Q: The target is a GTP-binding protein, possibly just one domain, and a nanobody covers a patch of its helices and adjoining loops.

Target: MSLEKHDLIHELPESKEAIHLLKTNSTHFAKLFDEYHEVDHAVHRVETGAENTSDEYLENLKKKRLNLKDQLFSMIREYEASTAS

Starting nanobody: QVQLVESGGGLVQPGGSLRLSCAASGSISSALIVGWYRQAPGEQRESVASMLPGDKTKYADSVKGRFTISRDNAKNTVALQMNSLKPEDTAVYYCHAMQIQGPTLIHYWGQGTQVTVSS

Folding the sequences together gives this model.
Amino acid sequence: MSLEKHDLIHELPESKEAIHLLKTNSTHFAKLFDEYHEVDHAVHRVETGAENTSDEYLENLKKKRLNLKDQLFSMIREYEASTAS
Amino acid sequence: QVQLVESGGGLVQPGGSLRLSCAASGSISSALIVGWYRQAPGEQRESVASMLPGDKTKYADSVKGRFTISRDNAKNTVALQMNSLKPEDTAVYYCHAMQIQGPTLIHYWGQGTQVTVSS
């Protein structure tokens, strides 16, 4: 085992408020958020040996995780840019 | 769709007050954020005041304690009370609203109203 979980709140601790508001006010964001964490947990299970998959399947999970992360970050950053600071 | 129309701008002396108002077509209660931006000539547009869900407010440091944002969902309006105005507050002020529609954050802007603070 060598890879850390990619918890979204851990990666953007200053954005906890935005994440909570977007989850509450966007079913789309909430769905992406849940899917991101499901995929991240699946990657973690494979990498720690708790689940067996092909190397190709694992790499596809990692690509999906990155894509979901990019979508979530984009929404978070656009939301925060719309608030006074 | 939301259309925004500002009013209340004008010329005022330093230390004076103005109240900006923004009338919306359609309900602003569906907007996730409503707020006010300003832009001075040659400067980037900046957020001045925002109202978030739960009537939470945020202000730029340069206006804290002097400006107050409020909204009246029944009248479908957003207001900015500006007190203790300074020459550096001179700008075009824009009403702003943001909605979420699926994967997209949709921004609505008014046409702007000029505020000039000068002796």

What lies on that surface?

A: Target residues from Glu17 to His28 and from Met75 to the chain's end, numbering each chain sequentially rather than by an antibody scheme. All structures and binding effects here are computed, not measured.

Q: The first step gives the binder asparagine in place of Gly54, which has no steady contact, and proline in place of Ile100, which touches target Ser26. What is predicted for complex formation?

A: It is predicted to be favoured, so both mutations stay. Their contacts are unchanged, though binder Tyr37 gains a hydrogen bond to the target's Ser82 backbone. Altered loop shape may help, but neither mutation can be credited alone.

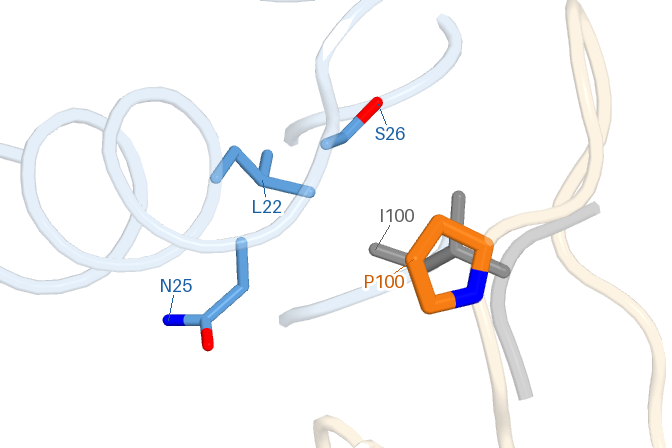
Proline (orange) in place of Ile100 (gray), with target Leu22, Asn25 and Ser26 (blue). These views use one predicted model apiece and draw its polar contacts as dashes; some don't hold up in repeat predictions, and the text doesn't count them.

Q: Suppose CDR2 has phenylalanine in place of Leu52, which only grazes the target, and isoleucine in place of Pro53, which rests on target Leu21. Is the binder poorer?

A: Yes, predicted poorer, so the pair is dropped. Phe52 reaches target Thr83 and Ile53 target Asn25, but binder Ser47 and Ser50 lose their hydrogen bonds to the target's Ala84 backbone. Added bulk may displace that tail.

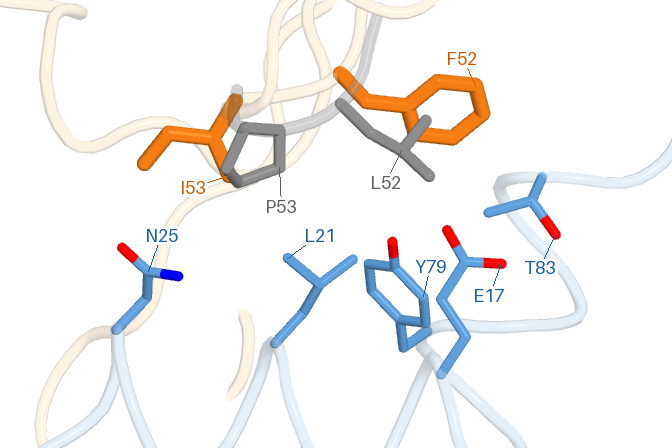
Phenylalanine and isoleucine in place of Leu52 and Pro53, with target Leu21, Asn25 and Thr83.

Q: Binder Lys58 forms a salt bridge with target Glu17 and touches Ala84, while binder Pro100 meets target Ser26. Do glutamine in place of Lys58 and isoleucine in place of Pro100 reinforce the interaction?

A: No, it is predicted to be greatly undermined. Uncharged Gln58 keeps only target Ala84, Ile100 still meets target Ser26, and hydrogen bonds to the tail disappear. Either mutation could be responsible.

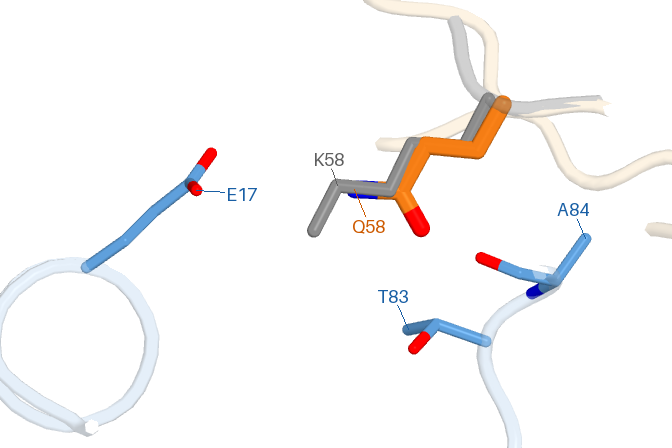
Glutamine in place of Lys58, with target Glu17, Thr83 and Ala84.

Q: Binder Leu32 lies against target Asn25 and Tyr79, and binder Ser50 hydrogen-bonds to target Ala84. Should phenylalanine in place of Leu32 with aspartate in place of Ser50 bind worse than the best design so far?

A: Yes, far worse by prediction. No reliable pose emerges, so contacts cannot explain why.

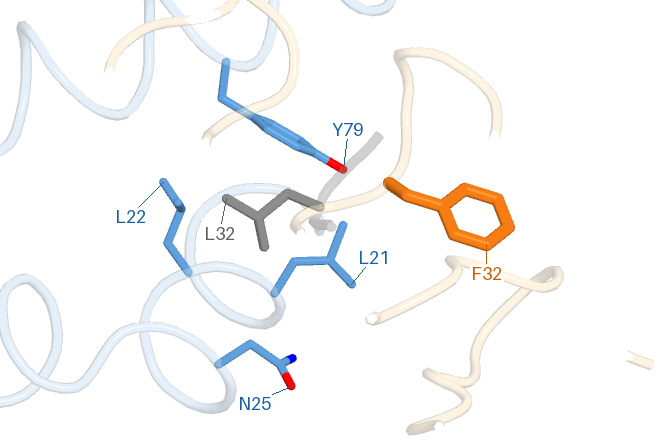
Phenylalanine in place of Leu32, with target Asn25 and Tyr79.

Q: What happens to complex formation with only isoleucine in place of Pro53, the neighbour of target Leu21?

A: It is predicted to be favoured, and the mutation is kept. Ile53 meets target Asn25, while binder Asn54 settles against target Leu21. The loop probably fits the helix better, which implicates Phe52 in the second step.

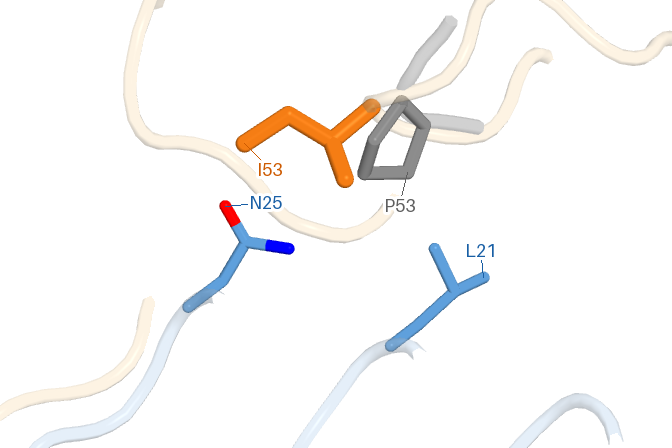
Isoleucine in place of Pro53, with target Leu21 and Asn25.

Q: Suppose we have isoleucine in place of Leu32, beside target Asn25 and Tyr79, and glutamine in place of Gly102, which skims target Ser26 and His28. A poorer binder?

A: Yes, predicted poorer. Ile32 keeps those partners and Gln102 reaches target His28, but binder Leu105 leaves target Tyr79. Changed branching or lost glycine flexibility might disturb the packing.

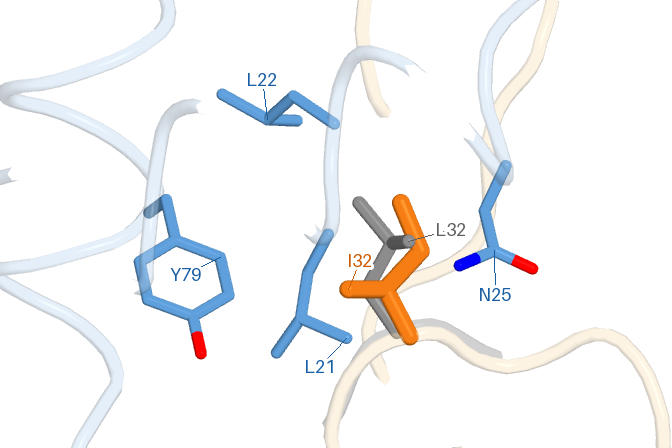
Isoleucine in place of Leu32, with target Asn25 and Tyr79.

Q: Is the interaction reinforced by arginine in place of Lys58, which contacts target Glu17 and Ala84?

A: No, it is predicted to be undermined. Arg58 keeps the salt bridge but leaves target Ala84, which also loses its hydrogen bond from binder Ser47. The larger charged group seems to fit less well in this design.

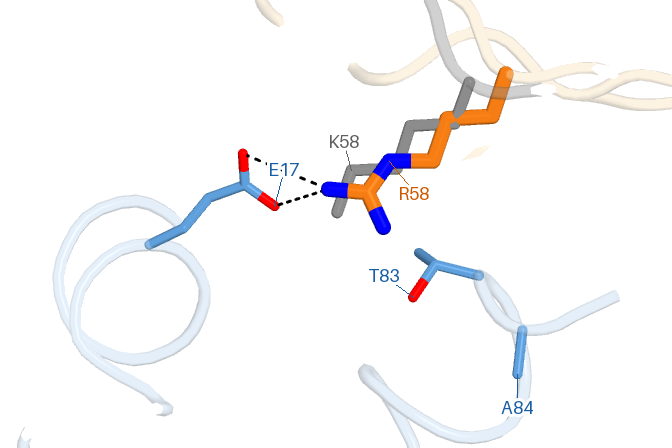
Arginine in place of Lys58, with target Glu17 and Ala84.

Q: Take alanine in place of Ser29, which lacks steady contact, and leucine in place of Met98, which touches target Tyr79 and Ser82. Should this variant bind worse?

A: No, about the same is expected, and it is not kept. Ala29 finds no partner, while Leu98 retains only target Tyr79.

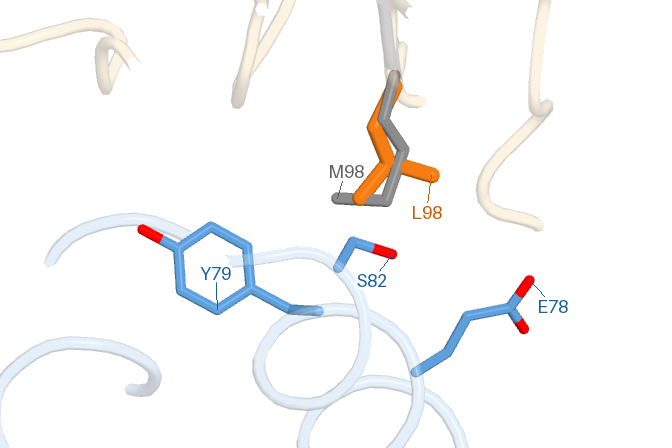
Leucine in place of Met98, with target Tyr79 and Ser82.

Q: And the prediction for leucine in place of Met98 alone?

A: Complex formation is predicted to be essentially unaffected, so methionine stays. Leucine again keeps target Tyr79 and loses Ser82, suggesting either hydrophobic side chain suits the aromatic ring.

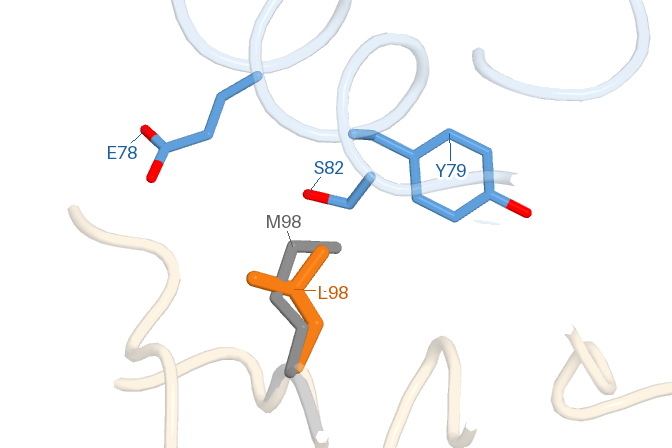
Leucine in place of Met98, with target Glu78, Tyr79 and Ser82.

Q: Binder Leu52 now touches target Glu17 and Leu21, and binder Leu105 spans target Met75, Glu78 and Tyr79. With arginine in place of Leu52 and phenylalanine in place of Leu105, is binding poorer?

A: Yes, as modelled. Arg52 touches target Leu21 and Tyr79 and pairs with Glu17, but binder Lys58 loses its salt bridge. Phe105 trades target Tyr79 for Leu22. The larger residues may merely displace useful contacts.

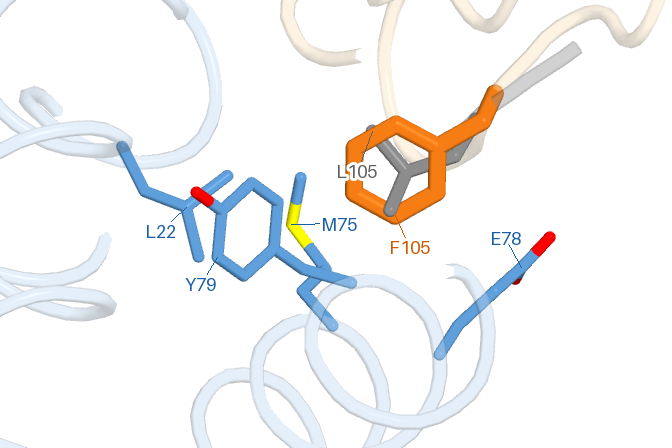
Phenylalanine in place of Leu105, with target Leu22, Met75, Glu78 and Tyr79.

Q: From those same starting contacts, do alanine in place of Leu52 and leucine in place of Met98 reinforce the interaction?

A: Yes, it is predicted to be reinforced, and both carry forward. Ala52 hardly reaches the target, and Leu98 holds target Tyr79. Binder Ser50 and Lys56 gain packing against target Thr83 and Glu17 respectively, although binder Lys58's salt bridge and some hydrogen bonds to the tail go. Since Leu98 alone is neutral, alanine probably drives the gain, perhaps by letting its neighbours settle closer.

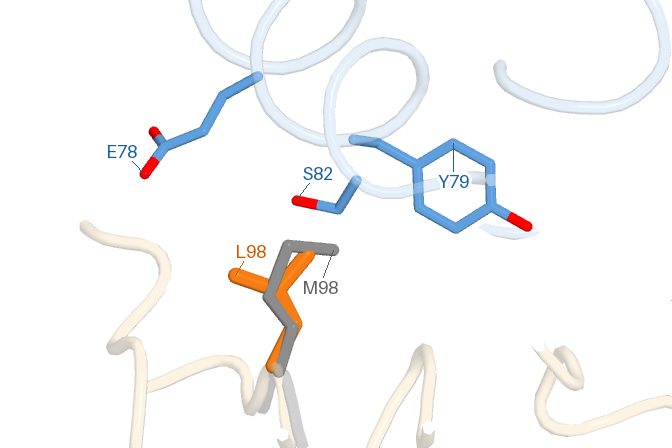
Leucine in place of Met98, with target Tyr79 and Ser82.

Q: Consider valine in place of Ile33, which touches target Tyr79, Ser82 and Thr83, with glycine in place of Asp55, which has no steady partner. Should that bind worse than the best design so far?

A: No, about the same is predicted, and neither is adopted. Val33 loses target Thr83 and binder Leu105 loses target Tyr79, apparently at little net cost. Gly55 gains no contact.

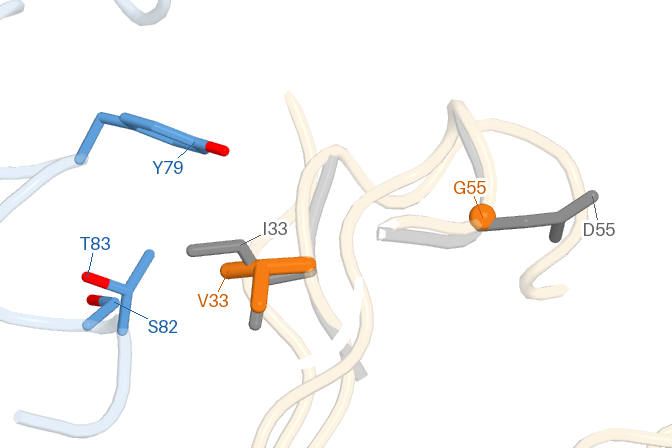
Valine and glycine in place of Ile33 and Asp55, with target Tyr79, Ser82 and Thr83.

Q: Predict complex formation with leucine in place of Gly102, which brushes target Ser26 and His28.

A: It is predicted to be disfavoured. Leu102 leans on target His28, while binder Pro103 swaps its packing there for a backbone hydrogen bond. This CDR3 turn may need glycine's small size or flexibility.

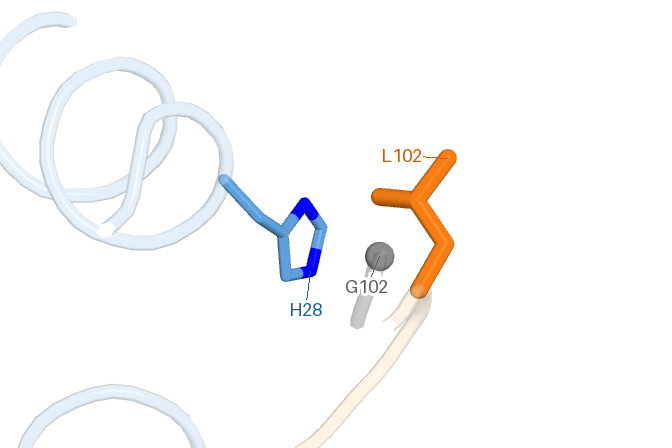
Leucine in place of Gly102, with target His28.

Q: Suppose there is arginine in place of Lys58, now touching only target Ala84, and threonine in place of Gln99, which lacks steady contact. Is the binder poorer?

A: No, predicted about as good, so neither is kept. Arg58 holds target Ala84 and restores the bridge to Glu17, while Thr99 stays free. The cost of shedding water may offset the charge pairing.

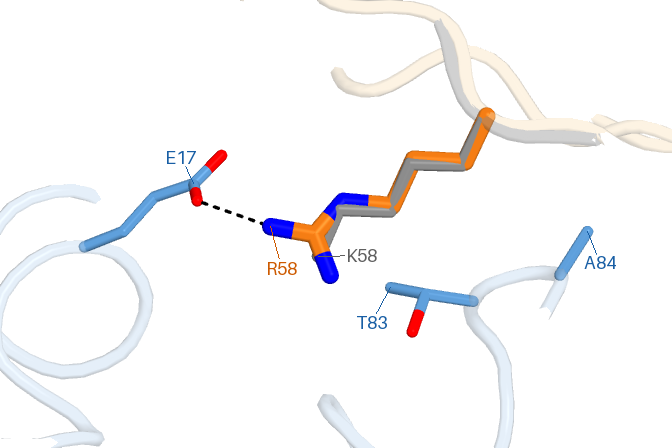
Arginine in place of Lys58, with target Glu17 and Ala84.

Q: Does arginine in place of Lys58 reinforce the interaction alongside alanine in place of the non-contacting Ser29?

A: No, it is expected to stay about as is. The bridge to target Glu17 returns and Ala29 remains free, again suggesting that this bridge adds little here.

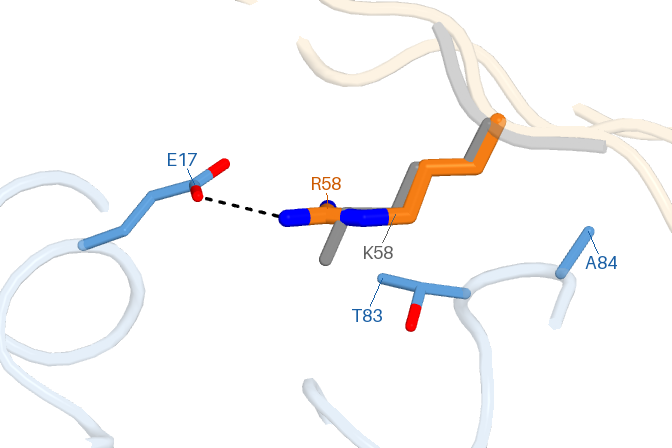
Arginine in place of Lys58, with target Glu17, Thr83 and Ala84.

Q: Binder Lys56 lies against target Glu17 in a salt bridge. Should threonine in place of both Lys56 and the non-contacting Gln99 bind worse?

A: No, about the same is predicted, and the pair is set aside. Thr56 scarcely reaches target Glu17, so this bridge also looks dispensable.

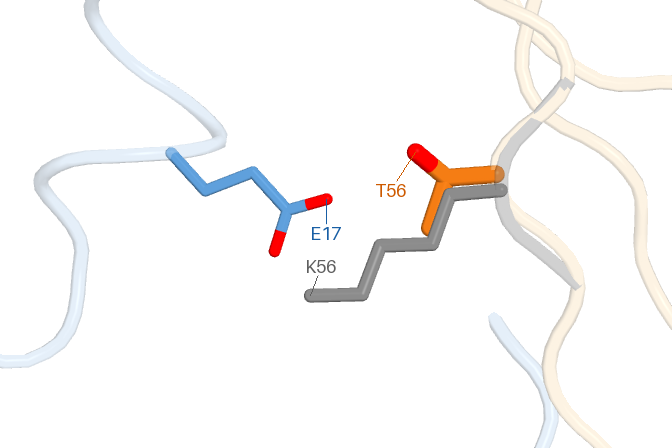
Threonine in place of Lys56, with target Glu17.

Q: Which design is best overall?

A: The one carrying Ala52, Ile53, Asn54, Leu98 and Pro100. It is predicted to bind far better than the start, with a confidently modelled interface.

Final nanobody: QVQLVESGGGLVQPGGSLRLSCAASGSISSALIVGWYRQAPGEQRESVASMAINDKTKYADSVKGRFTISRDNAKNTVALQMNSLKPEDTAVYYCHALQPQGPTLIHYWGQGTQVTVSS

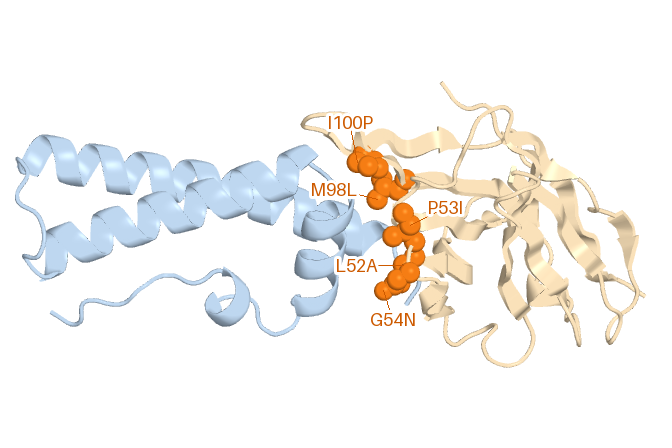
The final complex, with the target pale blue, the binder pale orange and mutated side chains as orange spheres.

Q: What does this target want from a binder?

A: The predictions favour aliphatic side chains at binder positions 32, 33, 98 and 105 around target Tyr79, and isoleucine at 53 against target Leu21 and Asn25, beside a small residue at 52. The best design also keeps hydrogen bonds from binder Ser50 and His107 to target Ala84 and Glu78 respectively, and binder Pro103 against target His28. Binder Asn54 and Pro100 are supported only as a pair.

The predictions discourage bulk at binder positions 52 and 102, and Phe32 combined with Asp50. Lysine is the safest choice at 58, although extra salt bridges to target Glu17 bring no dependable predicted gain.